# A minibinder against the sheet face of an enterococcal DUF3168 protein

A protein surface rich in polar side chains is hard to bind, because each group that loses its water needs a new partner in return. The DUF3168 domain-containing protein from Enterococcus poses this problem on a face of β-strands, where acids, amides and histidines lie among a few hydrophobic residues. Nothing here was measured at the bench: every structure and every effect on binding is a computer prediction.

The target sequence, possibly one domain of the protein, is: MVKEPDQELYDEVFKICQDLGYSVFTYLPPDNTPYPFVYIGESQELPSATKSIIVGTIQLSVHIYGLHTKRKQVSDMKGAIMQELRKFRQSKSFNWKILNNNTQPQMLQDTTTNTALWHCVIPLEMRFY

The starting 79-residue minibinder is: GKEYVARVQLEPEKRDGKPRVVVLAYVYDIDNPGSHLAFKAFIVNLSLEEARSPEGKQKVRDEVKRQLGLDLKDIEFLR

Predicted structure:
Amino acid sequence: MVKEPDQELYDEVFKICQDLGYSVFTYLPPDNTPYPFVYIGESQELPSATKSIIVGTIQLSVHIYGLHTKRKQVSDMKGAIMQELRKFRQSKSFNWKILNNNTQPQMLQDTTTNTALWHCVIPLEMRFY
Amino acid sequence: GKEYVARVQLEPEKRDGKPRVVVLAYVYDIDNPGSHLAFKAFIVNLSLEEARSPEGKQKVRDEVKRQLGLDLKDIEFLR
């Protein structure tokens, strides 16, 4: 079985969010899905300028959606997820370290739709080795 | 490095009957592509298919430049 750091990170982030008690999706769910929920987006491995055999960086987008009237709920979910991500150190095949300076959540407010939402984007960036 | 590149990821945005995408823009030093200098996310009123078309990509590039306010050497789309 080929070792895949992006898949291992994806699986661990899914588990972290699920263990916090949140509804977690690997696809953006249908419009009638109850809020709040977490959607784990796409990943990518950043180019490396080093010759290290097993050192790299994975970017993975984590999305939190909640009703516009529930800003504190979305913010609390962001805080809880970030706290667990900062503690995360190891998956099956790799050790991990969050790059805090690069992982800065952004809260987006969208009031242009019939259902106004808070959308938090966590641009998770983690080094593996 | 003094020259910046943005790498752009397009993902579906939660919507209420209308197509939209969230644009994830990651800024790198062109001389150090393994580093992440900045991040900006924003919503555009295009379907994912429209945003991936040549015309849609140009609209996204224009918005990335406006949102970041940086002199970008290039804007690359992931995927």
């Amino acid at each position: 079985m080929v070792k895949e750091p992006d898949q291992e990170l994806y699986d661990e982030v899914f588990k972290i969010c699920q263990d916090l008690g949140y509804s977690v999706f690997t696809y953006l769910p249908p419009d009638n899905t109850p809020y709040p929920f977490v959607y784990i987006g796409e990943s990518q491995e950043l180019p490396s300028a080093t010759k290290s055999i097993i050192v790299g960086t994975i970017q993975l987008s984590v999305h939190i959606y909640g009703l516009h009237t529930k800003r504190k709920q979305v913010s609390d979910m962001k805080g809880a997820i970030m706290q667990e991500l900062r503690k995360f150190r190891q998956s099956k095949s790799f050790n991990w370290k969050i790059l805090n300076n690069n992982t800065q959540p952004q809260m987006l407010q969208d009031t242009t739709t019939n259902t106004a939402l808070w959308h938090c984007v966590i641009p998770l960036e983690m080094r593996f080795y | 490095g003094k020259e910046y590149v943005a790498r752009v990821q397009l993902e579906p945005e939660k919507r209420d009957g209308k197509p939209r995408v969230v644009v994830l823009a990651y800024v790198y030093d062109i001389d150090n592509p393994g580093s992440h200098l900045a991040f900006k996310a924003f919503i555009v009123n295009l379907s994912l298919e429209e945003a991936r078309s040549p015309e849609g990509k140009q609209k996204v590039r224009d918005e990335v430049k406006r949102q970041l306010g940086l002199d970008l050497k290039d804007i690359e789309f992931l995927r």

The binder meets this face with three strands and their adjoining loops. Each mutant carries substitutions in the binder and is compared with the template, the highest-ranking design up to that point.

## The first strand and the flanking loops

The first mutant is Q9E+K14R. Q9, in the first strand, hydrogen-bonds to the backbone of target E42. K14, in the following loop, lies against target L28, Y35, F37, Y65 and L117 and forms a salt bridge with D31. Predicted binding is reduced. R14 keeps the salt bridge, but E9 only grazes the target, and binder E11 loses its hydrogen bonds to target S61 and H63. A new acid near target E42 may be unfavorable, although the two substitutions cannot be separated.

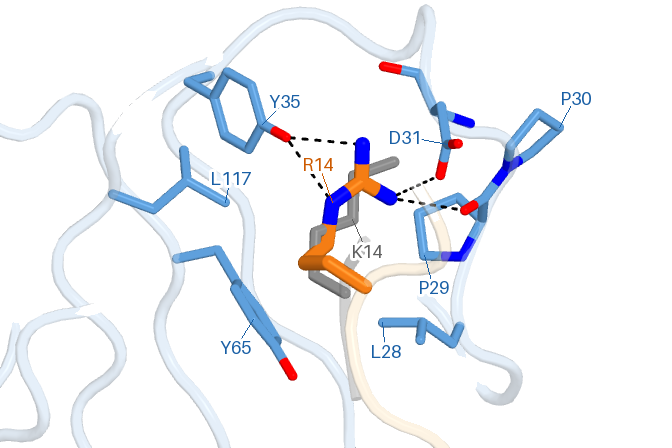
K14R near target L28, D31, Y35 and Y65, with the old side chain in gray, the new one in orange and target residues in blue. Here and below, any dashes link polar atoms that lie close in one sampled model; the text goes by what most predictions agree on, which may be fewer bonds.

K14P+H36V replaces the same lysine along with H36, a loop residue that touches target N102 and hydrogen-bonds to E125. The pair is predicted to boost binding and becomes the template. P14 gives up nearly all the lysine's contacts, while the backbone of V36 bonds to target N102 and Q104, and that of binder G34 to N102. These bonds, perhaps with a stiffer loop from proline, may outweigh the lost contacts, but neither substitution can be credited alone.

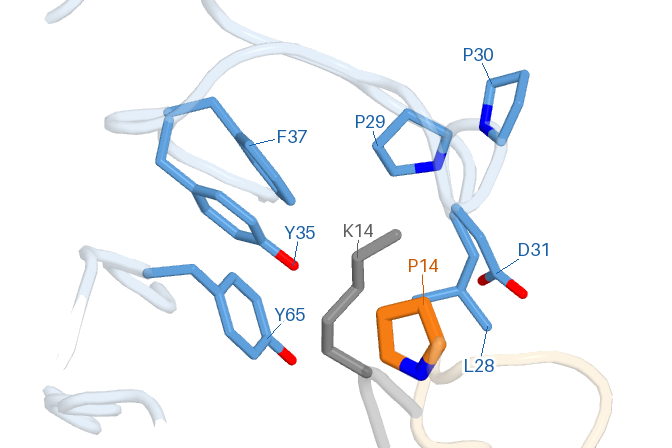
K14P beside target L28, D31, Y35 and Y65.

## The rim of the interface

R7F alters a first-strand arginine that rests against target P47. The result is a large predicted loss. F7 still touches P47, but binder E11 loses its hold on target E42, and binder V36 its backbone bond to Q104. The rigid aromatic ring may shift how the binder sits, since the local contact does not explain the result.

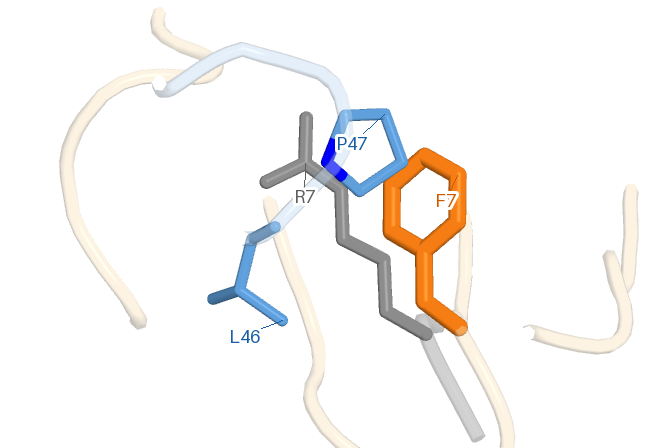
R7F beside target L46 and P47.

At the C-terminus, R79M removes an arginine that, in this template, forms a salt bridge with target E42 and touches Q44. Predicted binding is essentially unchanged. M79 merely brushes Q44, which suggests that the ion pair is worth little, as is common for charges at a flexible chain end.

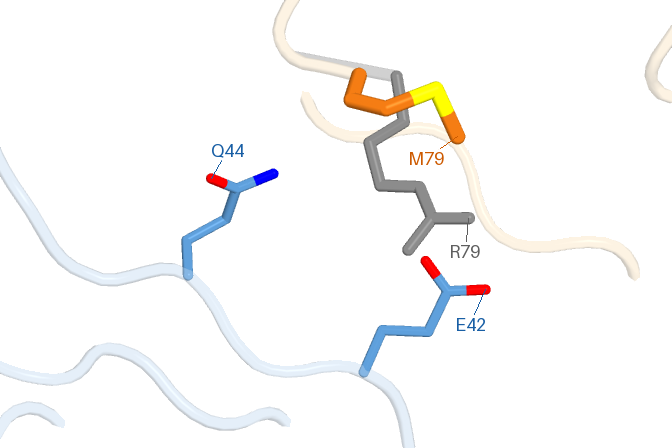
R79M with target E42 and Q44.

G34S adds a side chain to the loop glycine whose backbone bonds to target N102. The mutant ranks level with the template. Serine keeps the bond, as might be expected of a contact made by the main chain.

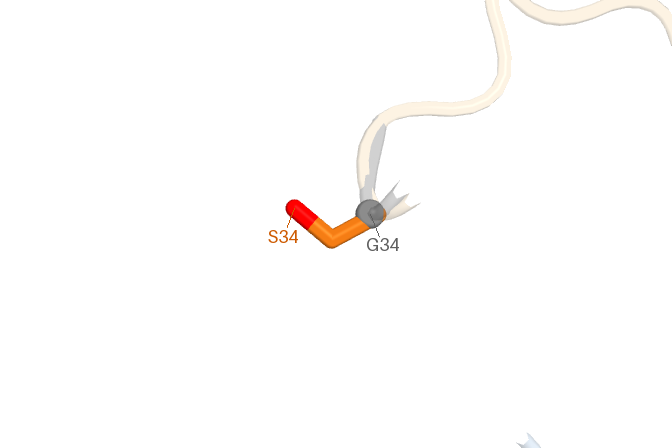
G34S, with no target residue close enough to be drawn.

## The second and third strands and the loop between them

V22A+K40L changes two strand residues with only marginal contacts, V22 with target H119 and K40 with target Q106. This mutant is predicted to bind much more weakly, and the template stands. A22 remains marginal and L40 has no lasting contact, while binder V36 and F39 both lose backbone bonds to target Q104. Alanine favors strands less than valine does, so a less well supported sheet is one possible cause, though either substitution could be responsible.

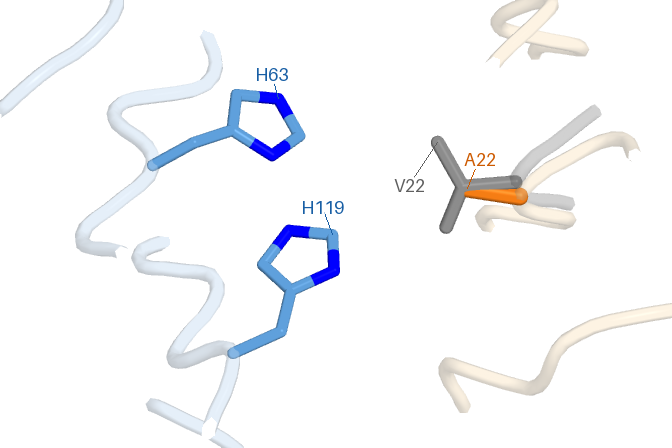
V22A near target H63 and H119.

V36I adds one carbon to the valine that sits against target N102 and bonds through its backbone to N102 and Q104. It is predicted to diminish binding. I36 makes only glancing contacts, and the neighboring backbone bonds, from binder G34 to N102 and from binder F39 to Q104, disappear along with its own. The larger side chain probably keeps this stretch from settling against the target.

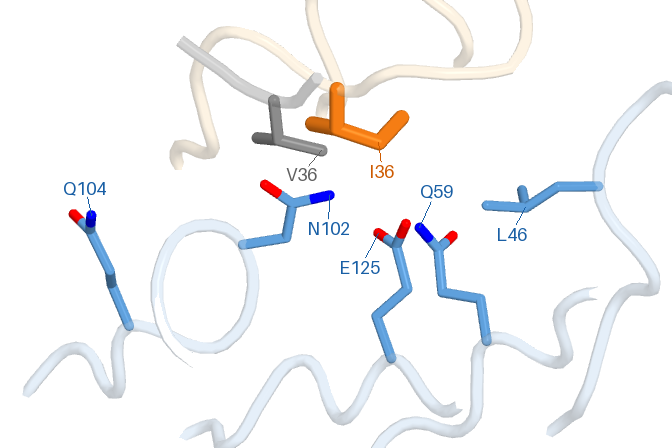
V36I among target L46, Q59, N102, Q104 and E125.

## Along the first strand

E11D+E13R changes two acids. E11 hydrogen-bonds to target S61, H63 and the backbone of E42, while E13 lies against target Y65, near the like charge of D110. The mutant ranks lower. D11 still reaches S61 and H63 but loses E42, and R13 leaves Y65 for a salt bridge with D110. Either lost contact could matter, and the new ion pair is evidently not enough to compensate.

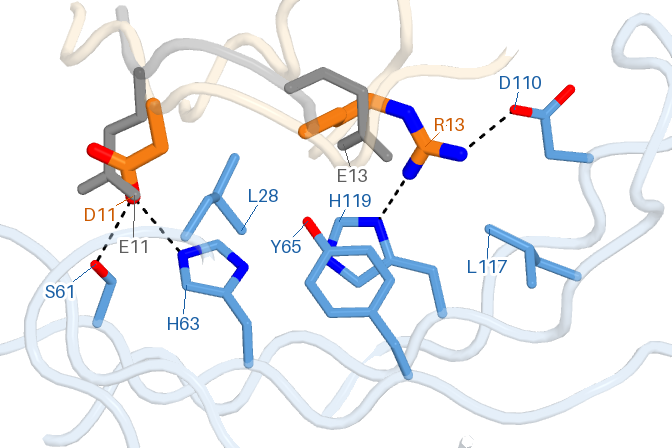
E11D+E13R with target S61, H63, Y65 and D110.

R7Q returns to the arginine beside target P47. Predicted binding holds steady, although Q7 makes no persistent contact. The P47 contact therefore looks dispensable, and the earlier loss with phenylalanine more likely reflects what the ring introduces than the removal of arginine.

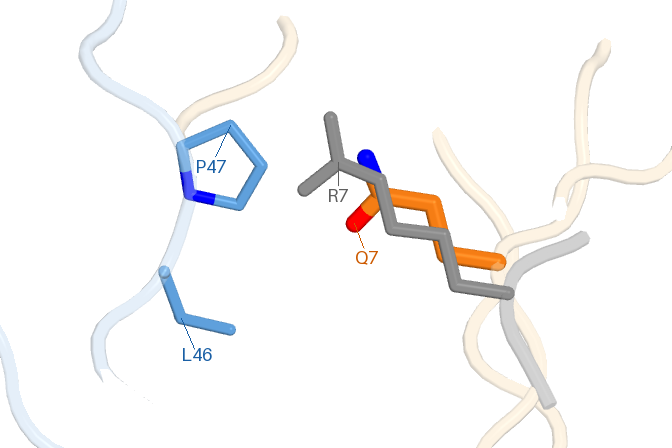
R7Q near target L46 and P47.

Q9N shortens a glutamine that, in the current template, hydrogen-bonds to target Q44. Predicted binding is improved, and the substitution joins K14P+H36V in the template. N9 keeps the Q44 bond, binder R79 gains one to the backbone of target S43, and binder E11 now lies close to the like-charged E42. A shorter amide may make the same bond at less cost in flexibility, but the contacts offer no clear explanation.

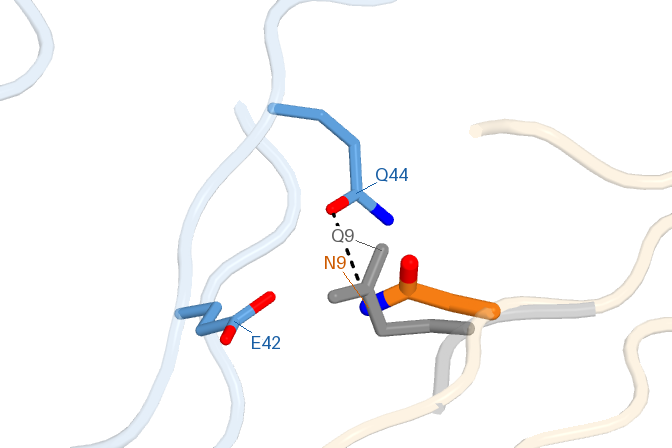
Q9N beside target E42 and Q44.

## The loops and the second strand

D16I+Y26H alters both a loop and a strand. D16 hydrogen-bonds to target N114 and, through its backbone, to D31, while Y26 lies across target Q59 and P123. Predicted binding is sharply reduced. I16 touches D31 but loses the aspartate's hydrogen bonds, and H26 bonds to Q59 but leaves P123. Each change removes a plausible anchor, one polar and one hydrophobic, and their shares of the loss are unknown.

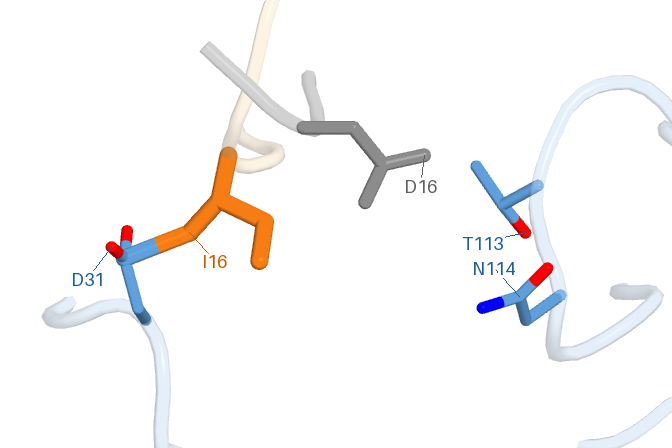
D16I near target D31, T113 and N114.

In E13H+S35R, the glutamate being replaced touches target L28 and Y65 and hydrogen-bonds to Y65, whereas the loop serine scarcely reaches target N102. The pair is predicted to bind more weakly. H13 bonds to target D110 instead of Y65, and R35 meets target N101. The move away from Y65 echoes E13R, but this mutant alone cannot assign the cause.

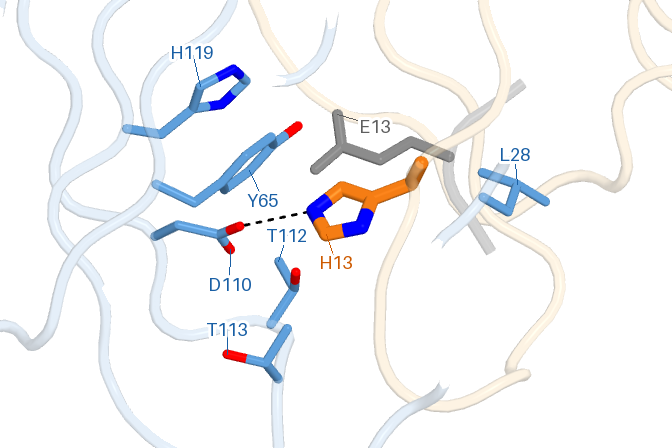
E13H among target L28, Y65, D110 and H119.

S35R is next made by itself, at the serine that skims target N102. There is no appreciable change in predicted binding. R35 is just as loosely engaged, which points to E13H as the source of the preceding loss.

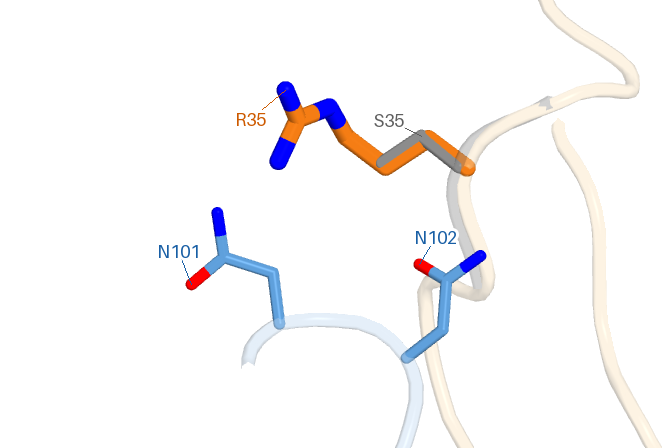
S35R beside target N101 and N102.

Y26L+L37A replaces the tyrosine over target Q59 and P123, together with a third-strand leucine in faint contact with target Q104. The mutant ranks far below the template. L26 only brushes the tyrosine's partners, A37 has no stable contact, and binder E11 loses its grip on target E42. Two smaller side chains may leave the interface underfilled.

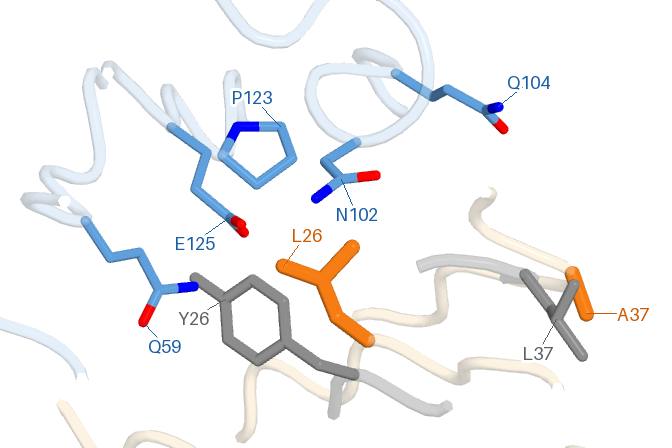
Y26L+L37A with target Q59, N102, Q104 and P123.

Y26L alone tests the same tyrosine, with its Q59 and P123 contacts, while retaining L37. Again the predicted loss is large, so L37A is not needed to produce it. L26 touches target N102 instead, and the bond from binder E11 to target E42 is once more absent. The broad tyrosine ring seems to span Q59 and P123 in a way that neither leucine nor the smaller histidine reproduces, perhaps fixing the position of the whole sheet.

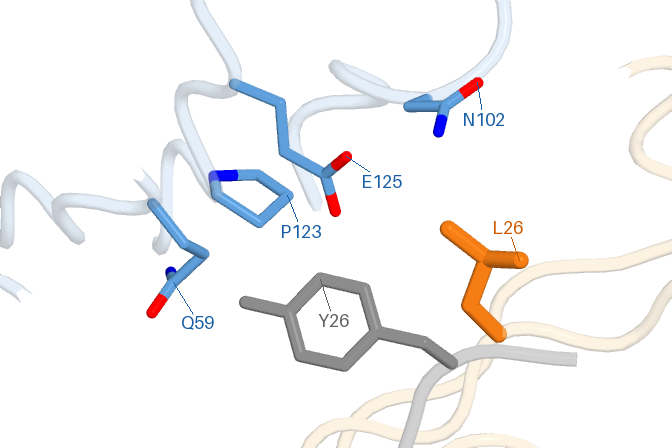
Y26L with target Q59, N102, P123 and E125.

E13H by itself replaces the glutamate that contacts target L28 and Y65 near D110. Predicted binding is reduced. H13 again bonds to D110, and binder P14 takes up contact with L28 and Y65, but the loss persists. Both histidine and arginine at this position trade Y65 for D110, suggesting that glutamate's contact with the tyrosine is worth more than relief from the nearby like charge.

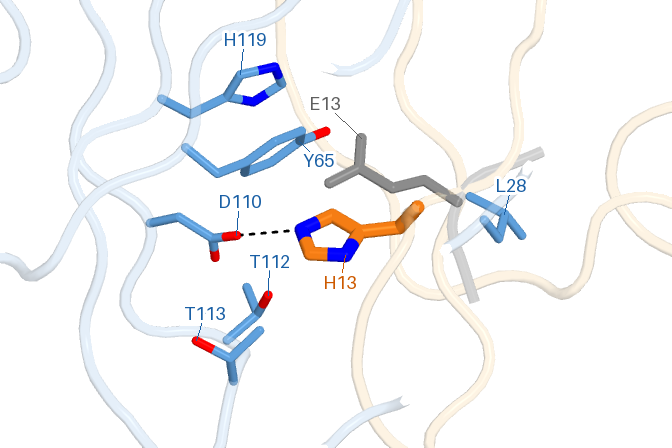
E13H with target L28, Y65, D110 and T113.

G34D places an acid at the glycine whose backbone bonds to target N102. Predicted binding is unchanged, and the template is retained. Aspartate preserves the bond as serine does, so this contact appears to depend little on the side chain.

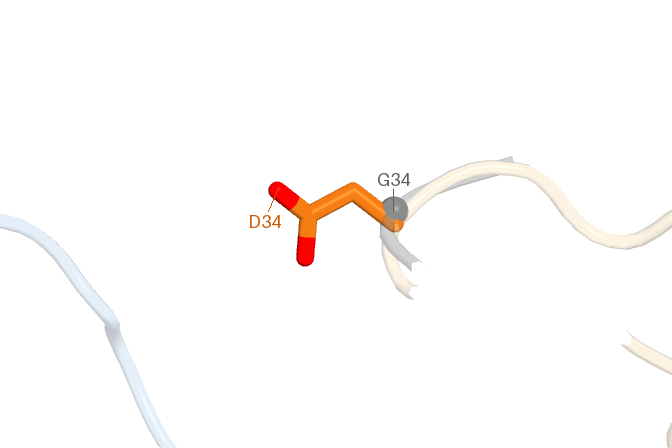
G34D, with no target residue near enough to be shown.

## The assembled interface

The best design overall carries Q9N+K14P+H36V. It ranks far above the starting design, and its interface is predicted with confidence.

Its sequence is: GKEYVARVNLEPEPRDGKPRVVVLAYVYDIDNPGSVLAFKAFIVNLSLEEARSPEGKQKVRDEVKRQLGLDLKDIEFLR

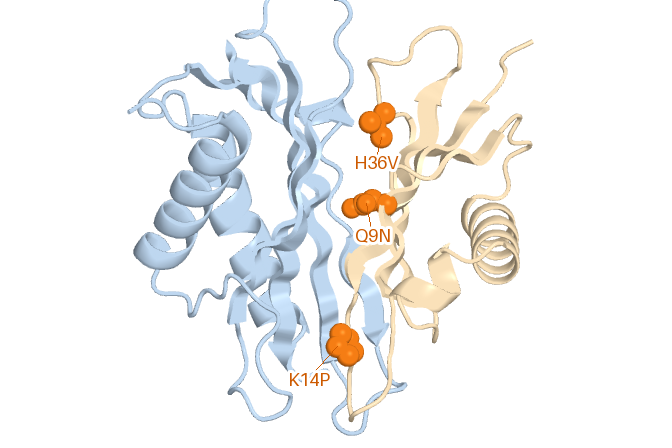
The whole final complex, with the target in pale blue, the binder in pale orange and the side chains that differ from the start as orange spheres.

## What this target wants from a binder

The predictions favor a binder that pairs its backbone with target N102, Q104 and Q106, here through positions 34, 36, 39 and 41. Compact valine suits position 36 better than isoleucine. Alongside these bonds, tyrosine at 26 covers target Q59 and P123, the clearest side-chain requirement. Binder F39 and A41, which were not varied, cover the hydrophobic patch of target L108, V121 and P123.

On the polar side, the predictions favor a short, neutral amide at 9 facing target Q44, and glutamate at 13 against target Y65. Glutamate at 11, reaching target E42, S61 and H63, and aspartate at 16, bonded to target N114, also appear worth keeping, although each was changed only alongside another residue. Proline at 14 belongs to the favored design, but its own contribution is unresolved.

Positions 34, 35 and 79 tolerate the replacements tried, and position 7 accepts glutamine. The changes to avoid are phenylalanine at 7, leucine at 26, extra bulk at 36, and side chains at 13 that abandon target Y65 for D110. The combination V22A+K40L is also strongly disfavored, a reminder that residues with little target contact may still matter to the predicted complex.